The target is a bacterial arsenite methyltransferase.

Target sequence: MQHHTCPWWLGYALANPFRRIMHEPEKILAPFVRDGMTVLDLGSGMGFFSLAMAGLVGAQGKVICVDLQQEMLDALRKRAERAGLSERIILQRATRDDIHATGPADFALAFWMAHEVADVQKLLDQIFSTLKPSGSVLLVEPRIHVTEREFQRIVALARDAGFTVGEAPPVSISRSAILRKTT

Starting minibinder sequence: MPITDAEREREIEEVAAEMARVVVRMRRRGQDPDPLMQQFLLFIFAAPDMPDETYRRKIRQARELVRRRLR

The predicted pose of the binder on its target:
Amino acid sequence: MQHHTCPWWLGYALANPFRRIMHEPEKILAPFVRDGMTVLDLGSGMGFFSLAMAGLVGAQGKVICVDLQQEMLDALRKRAERAGLSERIILQRATRDDIHATGPADFALAFWMAHEVADVQKLLDQIFSTLKPSGSVLLVEPRIHVTEREFQRIVALARDAGFTVGEAPPVSISRSAILRKTT
Amino acid sequence: MPITDAEREREIEEVAAEMARVVVRMRRRGQDPDPLMQQFLLFIFAAPDMPDETYRRKIRQARELVRRRLR
Repeated sequence: MQHHTCPWWLGYALANPFRRIMHEPEKILAPFVRDGMTVLDLGSGMGFFSLAMAGLVGAQGKVICVDLQQEMLDALRKRAERAGLSERIILQRATRDDIHATGPADFALAFWMAHEVADVQKLLDQIFSTLKPSGSVLLVEPRIHVTEREFQRIVALARDAGFTVGEAPPVSISRSAILRKTT
Repeated sequence: MPITDAEREREIEEVAAEMARVVVRMRRRGQDPDPLMQQFLLFIFAAPDMPDETYRRKIRQARELVRRRLR
């Protein structure tokens, strides 16, 4: 099977085995995402994590994919269609001030996106309100752009939003935490 | 607050170590990692407030560190 002169997004997906080895999405998410869950992918892009979660949640689950850019959601839709996962995927366009996600969700992923948000407290408050009781968030930030001090400030804001904070499994070239909504 | 110089150097070295492991795995599969590594470095170092020269210097530094770990 040869893929030459494909659309840029398809070639990108096939030509990014480097990231897939670096960030094995099913392995990162398997401790948190189970069959039948409704899960939230914040800053989904073209669905690197969303499609993995769609596999993990199974036919009865849902993945709510949130992104500012319609072009990213359009690309995700096409990838989901090609993979036969469209029925599990819900696309929601955010604005800069509001994720517009309509839970309730069992789990949310915030992967390399919180540091790009102007009002992180508002983001965390919105996520908290979207989660079911006992829901959780995997918060992951890039070590290159986010110092330990900056990461701990985000964690402190998560506590202010009502989360309790625990250790997450390590994620390559990242700082991570698990945020829990307890009852 | 911005990352300190010493802190940044440590983070770049850790990134290079992880990338070198990926390079080894790709080469064992008969794949050429260099163009994909370059794309990944562009992705991870992208920042809206970083001057272009600083950005390019960090990518060159990271590539050199990966190369050194493989020899």

All structures and binding outcomes described here were computed rather than measured.

The first mutant carried Leu36→Ser, in the binder's second helix, and its predicted affinity for the target rose sharply. Leucine had rested against the target's Pro17. Serine kept that contact, also reached the target's Phe18 and made a backbone hydrogen bond with its Asn16. The smaller side chain probably let the helix settle closer to the target, and this became the best design so far.

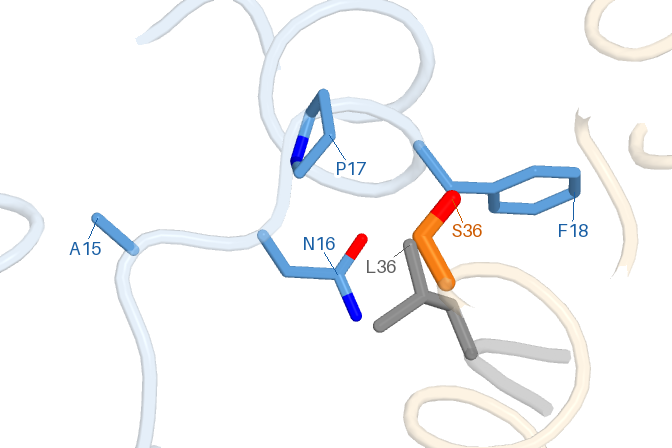
Leu36→Ser beside target Asn16, Pro17 and Phe18, with the old side chain in gray, the new one in orange and the target's residues in blue. Only one of the repeated predictions is pictured each time, with dashes for its possible hydrogen bonds; some don't hold up in repeat predictions, and the text doesn't count them.

With Ile3→Met/Arg25→Lys/Ile44→Val, predicted binding improved. Each new side chain kept its predecessor's partners on the target: Met3, in the N-terminal loop, lay against Thr147; Lys25, in the first helix, against Ile21; and Val44, in the second, against Trp112, with a backbone hydrogen bond to His145. Elsewhere, the binder's Met1 gained a backbone hydrogen bond to target Arg149, while its Val23 and Phe43 picked up target Phe18 and Arg19, respectively. This suggested a subtle adjustment of fit that could not be credited to any one substitution. All three were carried forward.

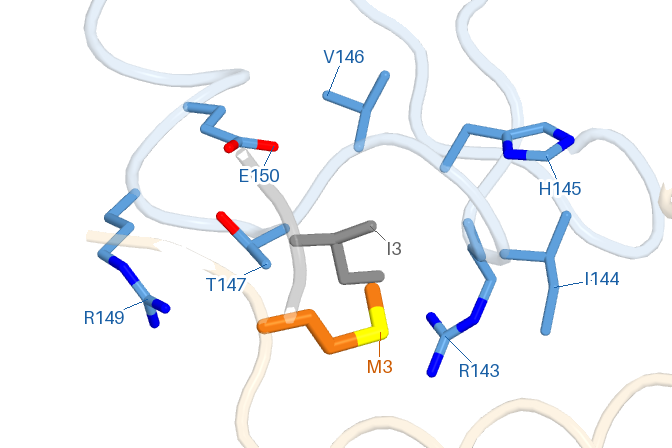
Ile3→Met and the target stretch from Arg143 to Thr147.

Introducing Val15→Asp/Phe40→Tyr/Ala62→Gln greatly lowered predicted affinity, and the binder could no longer be placed reliably on the target. Val15, in the first helix, had touched the target's Ile173, and Phe40, in the second, had sat among its Phe18, Arg19, Met22 and Ile173. Ala62, in the third helix, had no lasting contact. Putting a charge against isoleucine looked the likeliest problem, though this mutant alone could not show that.

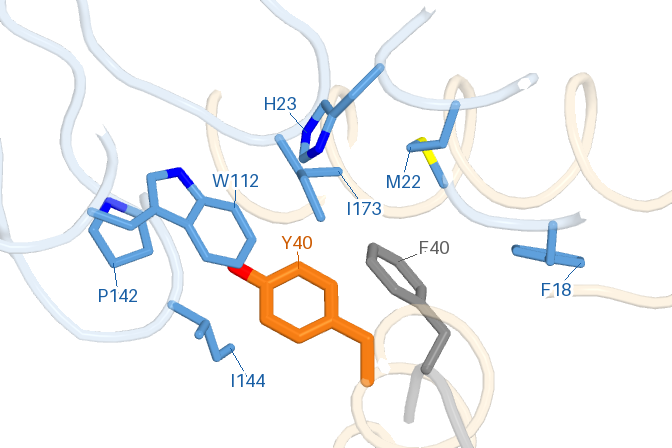
Phe40→Tyr, overlaid on the earlier design's pose, among target Phe18, Met22, His23 and Ile173.

The binder was next altered by Glu14→Arg/Met19→Leu/Phe40→Tyr, and its predicted grip tightened. Leu19, in the first helix, touched the target's Met22 as well as the Phe18 that methionine had reached. Tyr40 kept the contacts of phenylalanine and added a hydrogen bond to the target's His23. Where Glu14 had only grazed the target, Arg14 lay against its Arg143 despite their like charges, and the binder's Pro33 also met target Phe18. Fuller nonpolar packing and the new hydrogen bond may have outweighed any repulsion. With all three substitutions kept, this became the best design so far.

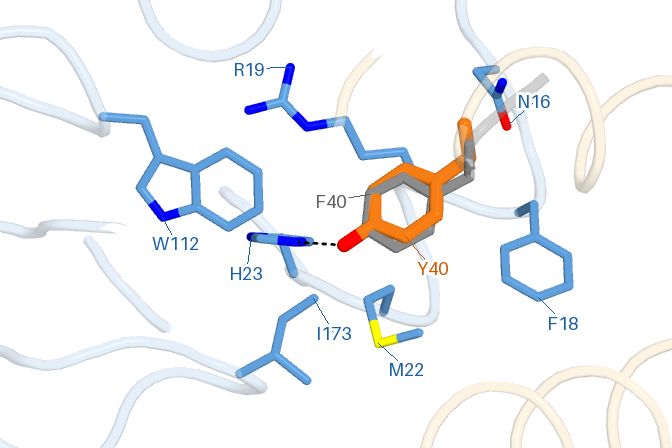
Phe40→Tyr surrounded by target Phe18, Arg19, Met22, His23 and Ile173.

Val15→Asp was then tried alone, and the computed consequence for complex formation was a large loss. No dependable binding arrangement emerged. Valine had offered the target's Ile173 a nonpolar partner, whereas aspartate would have to shed water there with nothing in return from isoleucine. This substitution could by itself account for the earlier loss with Val15→Asp/Phe40→Tyr/Ala62→Gln.

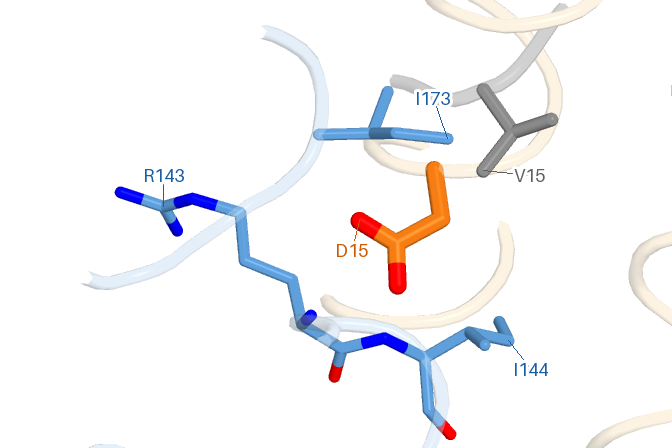
Val15→Asp, overlaid on the earlier pose, near target Arg143, Ile144 and Ile173.

When the binder carried Arg8→His/Phe43→Val/Val44→Glu, its predicted affinity fell steeply, and its position on the target became uncertain. Arg8 had only brushed the target's Ile144, but Phe43 had lain against its Arg19 and Trp112, and Val44 against its Trp112 and Ile173. Shrinking one hydrophobic side chain and charging its neighbor probably spoiled the packing around the tryptophan.

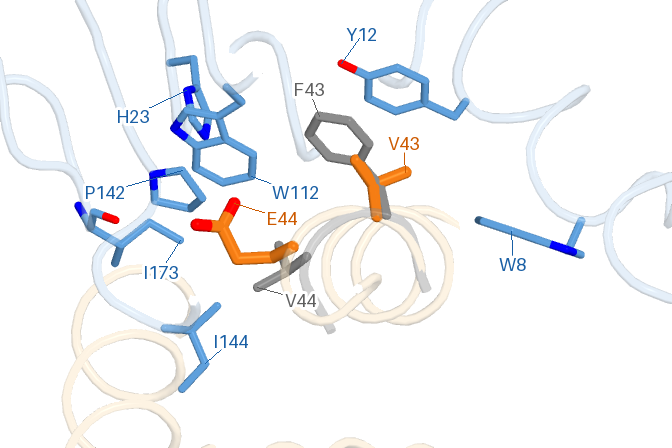
Phe43→Val/Val44→Glu, overlaid on the earlier pose, near target Trp112, Ile144 and Ile173.

With Val15→Asp/Met50→Ile/Pro51→Ser, modelled binding weakened greatly, leaving no trustworthy complex. Met50 and Pro51 sat in the loop after the binder's second helix, the first just skimming the target's His145 and the second making no steady contact. Aspartate facing the target's Ile173 had already been enough for such a loss, so little could be learned about the loop.

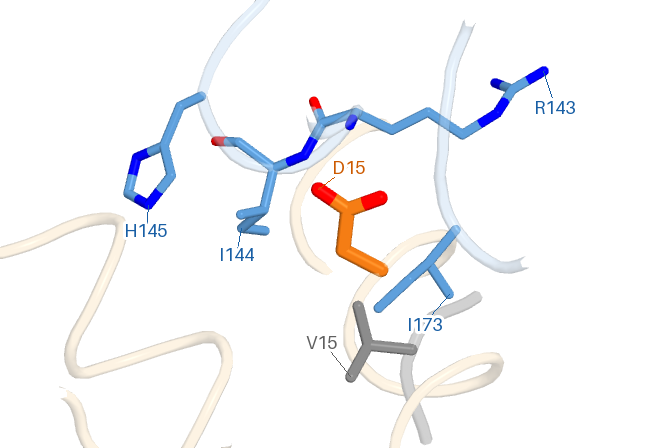
Val15→Asp, overlaid on the earlier pose, with target Arg143, Ile144, His145 and Ile173.

Introducing Gln38→His/Gln39→Asp/Glu64→Asp lowered predicted affinity. Binder positions 38, in the second helix, and 64, in the third, had no stable contact with the target before or after. Asp39 grazed the target's Tyr12 and Asn16 just as glutamine had. The contacts did not explain the decline, although aspartate's poor helix-forming tendency may have contributed.

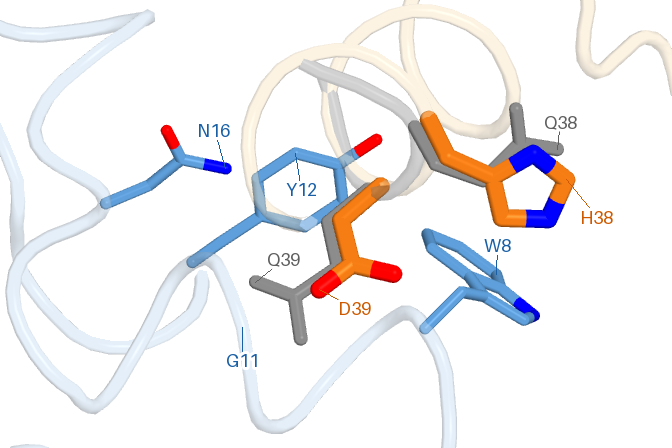
Gln38→His/Gln39→Asp near target Trp8, Tyr12 and Asn16.

Another mutant combined Val15→Asp/Gln38→His/Val66→Ile, and its predicted hold on the target was much looser. The binder found no convincing placement. Neither its Gln38 nor its Val66 had been in steady contact with the target, so the simplest explanation was again the replacement of valine with a charge beside the target's Ile173.

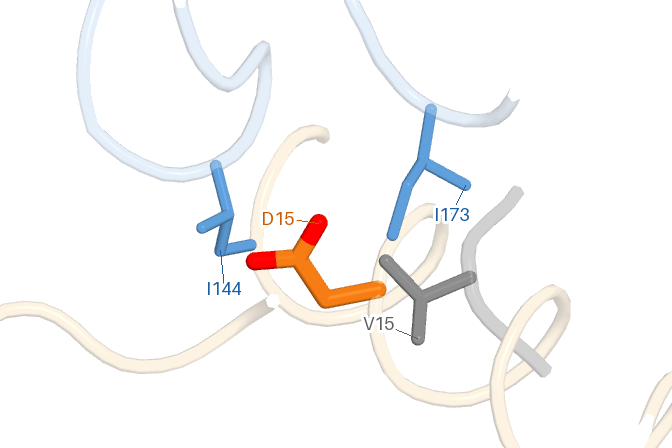
Val15→Asp, overlaid on the earlier pose, beside target Ile144 and Ile173.

For Glu7→Leu/Ser36→Phe/Val44→Leu, the predicted result was a large loss of binding, with no reliable structure for the complex. Leucine could not keep the salt bridge between the binder's Glu7 and the target's Arg149. Phenylalanine brought bulk back to position 36, where shrinking the side chain had helped, and Leu44 changed the shape presented to the target's Trp112 and Ile173. Any of these could have contributed.

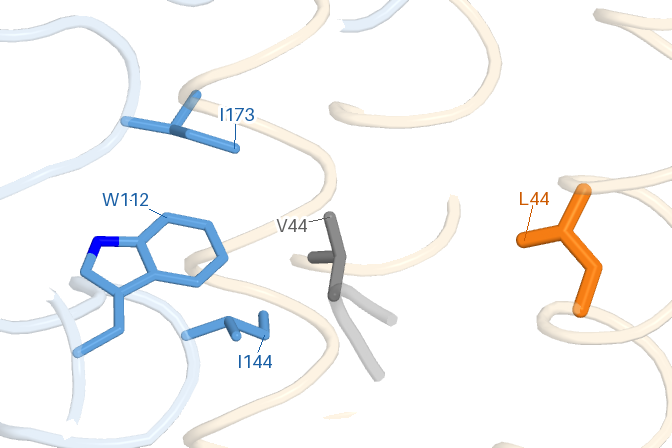
Val44→Leu, overlaid on the earlier pose, near target Trp112, Ile144 and Ile173.

Given Glu7→Gln/Glu18→Trp/Leu42→Arg, the binder was expected to lose much of its affinity, and where it would sit was unclear. Glu18, in its first helix, had lain against the target's Met22 and Ile173 while hydrogen bonding to Ser172, an arrangement that a bulky tryptophan was unlikely to reproduce. Gln7 also removed the charge that had paired with target Arg149. Leu42 had made no lasting contact with the target.

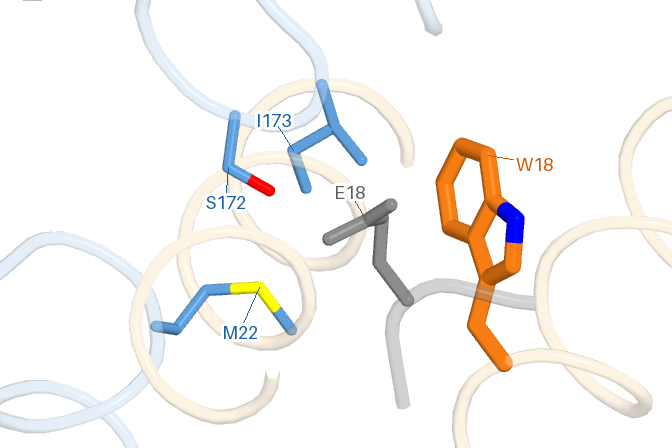
Glu18→Trp, overlaid on the earlier pose, beside target Met22, Ser172 and Ile173.

With Phe45→His alone, predicted binding weakened severely, and no well-defined complex remained. Phe45, at the end of the binder's second helix, had leaned on the target's Ile144. Histidine is also aromatic, but it is smaller and far more polar, so the position appeared to need a substantial nonpolar surface and not merely a ring.

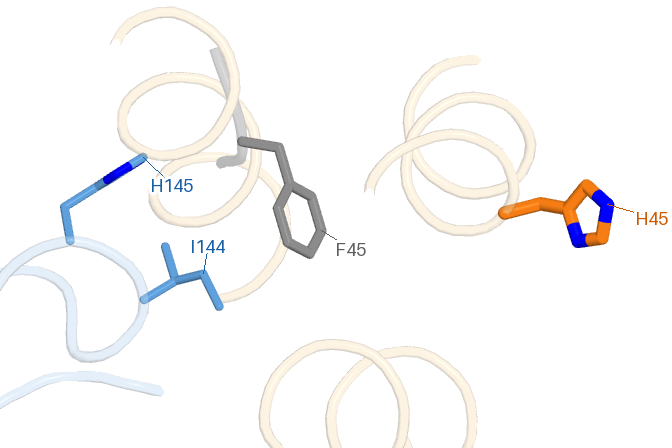
Phe45→His, overlaid on the earlier pose, next to target Ile144 and His145.

Introducing Leu19→Asp/Phe45→Tyr/Asp52→Glu cut predicted affinity drastically and left the binding arrangement unresolved. Leu19 had nestled against the target's Phe18 and Met22, poor company for a carboxylate. Tyr45 added a polar hydroxyl to the ring that had met target Ile144, while Asp52 had no steady contact to lose. The charge at position 19 was the strongest suspect, but it was not tested alone.

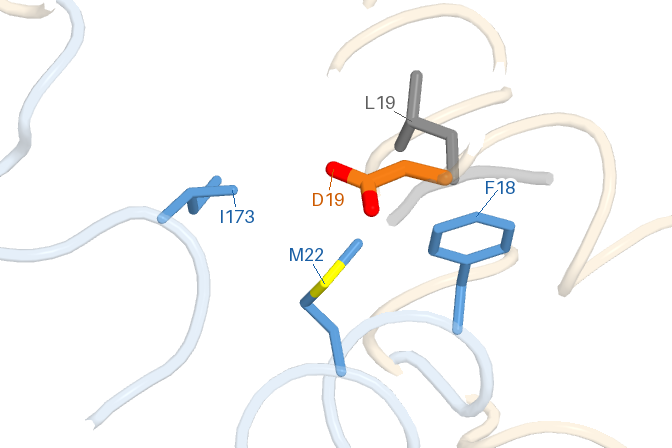
Leu19→Asp, overlaid on the earlier pose, near target Phe18, Met22 and Ile173.

The binder was then changed by Glu7→Val/Glu18→Tyr/Leu42→Glu, which greatly loosened its modelled grip. It could not be positioned with any certainty. As in the Trp18 mutant, an aromatic ring replaced the glutamate that had bonded to the target's Ser172, and position 7 lost its charge opposite target Arg149. Because these changes came together both times, along with one at position 42, their effects could not be separated.

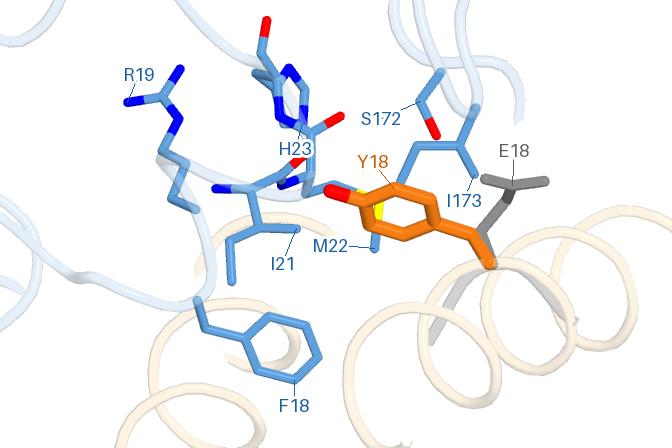
Glu18→Tyr, overlaid on the earlier pose, near target Met22, Ser172 and Ile173.

The computed consequence of Glu11→Arg/Arg14→Glu/Tyr40→Phe was a large loss in binding. Glu11, in the binder's first helix, had formed salt bridges with the target's Arg143 and Arg175. Arg11 gave these up and put a positive charge close to Arg175, and the binder's Met1 and Pro2 lost their backbone hydrogen bonds to target Arg149. Glu14 did pair with target Arg143, while Phe40 kept its neighbors but lost the hydrogen bond to target His23. Since Glu14 and Phe40 had both been present in earlier improved designs, the charge reversal at position 11 was the likeliest cause.

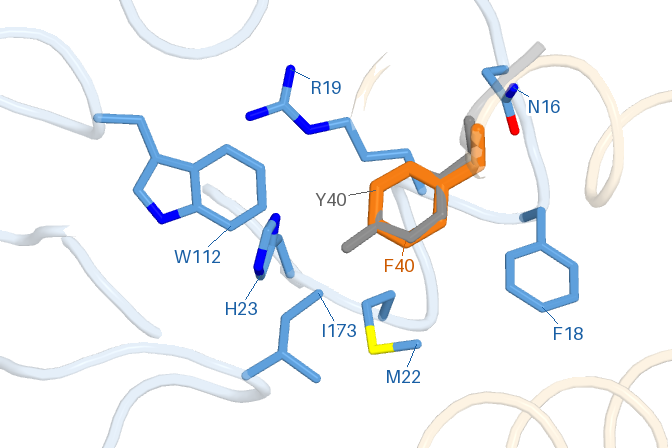
Tyr40→Phe among target Phe18, Arg19, Met22, His23 and Ile173.

When the binder carried Ser36→Ala/Tyr40→Phe/Phe43→Gln, its predicted affinity held about steady, and the best design so far stayed in place. Ala36 preserved the backbone hydrogen bond to target Asn16 and the contact with Pro17, suggesting that small size mattered more than serine's hydroxyl. Phe40 gave up the hydrogen bond to target His23 but reached Trp112, and Gln43 only brushed the target's Arg19 and Trp112. Neither the hydroxyl at position 40 nor the ring at 43 seemed essential, though gains and losses may have cancelled.

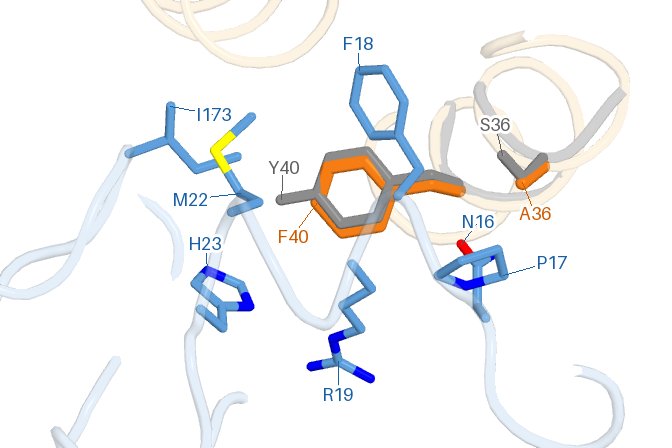
Ser36→Ala/Tyr40→Phe alongside target Asn16, Pro17, Phe18, Met22 and His23.

With Thr4→Ile/Glu18→Arg/Tyr40→Asn, predicted binding was far weaker, and no credible complex formed. Thr4 had made only glancing contact with the target's Arg149. Asparagine was probably too small and polar to fill the space that Tyr40 had occupied among the target's Phe18, Met22 and Ile173. Arg18 also reversed the charge of the residue that had bonded to target Ser172, so the blame may have been shared.

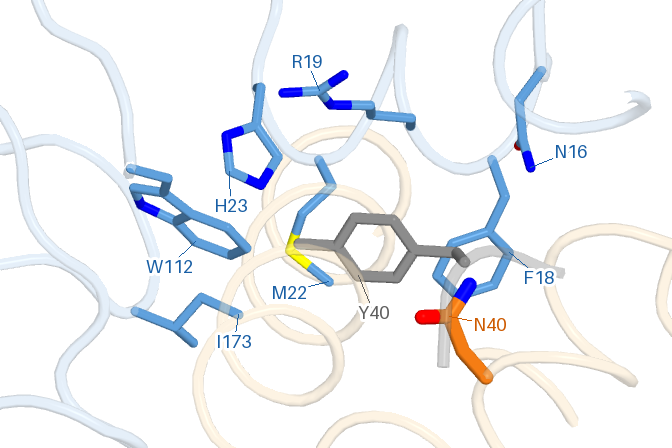
Tyr40→Asn, overlaid on the earlier pose, among target Phe18, Met22, His23 and Ile173.

Introducing Glu7→Asp/Val15→Glu/Val23→Ala lowered predicted affinity by a wide margin. The shorter Asp7 lost the salt bridge to target Arg149, and Ala23 scarcely reached the target's Phe18, which valine had covered. Glu15 still touched target Ile173, but brought a charge to that nonpolar spot. The binder's Met1 and Pro2 let go of target Arg149, and its Arg14 left target Arg143. New contacts from its Met3 to target Val146, and from its Arg8 and Ile12 to target Ile144, apparently did not compensate.

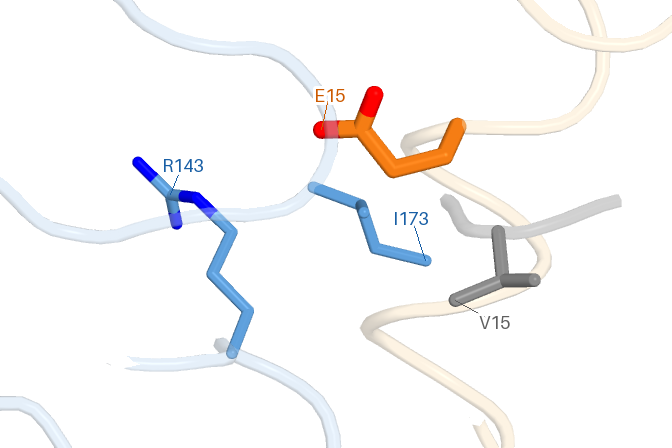
Val15→Glu beside target Arg143 and Ile173.

The best design overall was the fourth mutant, which differed from the start by Ile3→Met/Glu14→Arg/Met19→Leu/Arg25→Lys/Leu36→Ser/Phe40→Tyr/Ile44→Val. It was predicted to bind far better than the starting design, with a confidently modelled interface.

Final sequence: MPMTDAEREREIERVAAELARVVVKMRRRGQDPDPSMQQYLLFVFAAPDMPDETYRRKIRQARELVRRRLR

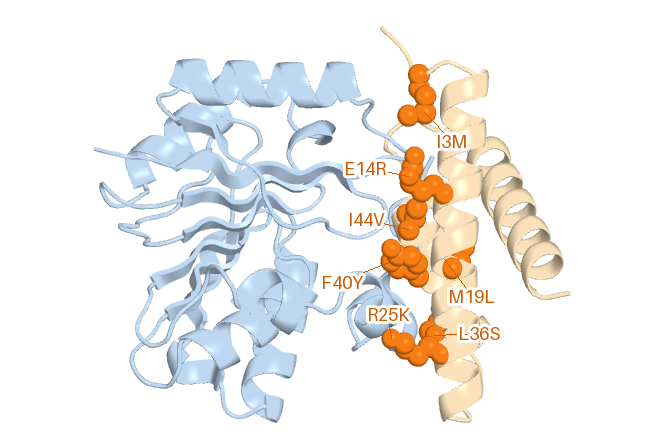
The whole final complex, with the target in pale blue, the binder in pale orange and the side chains that differ from the start as orange spheres.

Against this target, the predictions favored a hydrophobic face built from the binder's first two helices. Binder Leu19, Val22 and Val23 covered the target's Phe18 region, Val15 and Val44 met its Ile173 and Trp112 patch, and Phe45 met its Ile144. Position 40 suited a large aromatic residue, either tyrosine or phenylalanine, and position 36 a small one, serine or alanine, close to the target's Asn16 and Pro17. Around that face, the predictions favored binder glutamates: Glu7 for target Arg149, Glu11 for Arg143 and Arg175, and Glu18 for Ser172.

The clearest things to avoid were aspartate at binder position 15 and histidine at 45, each enough alone for a large predicted loss. Evidence from combined substitutions also argued against acidic residues at 19 or 44, bulk at 36, a small polar residue at 40, and replacing the glutamates at 7, 11 or 18.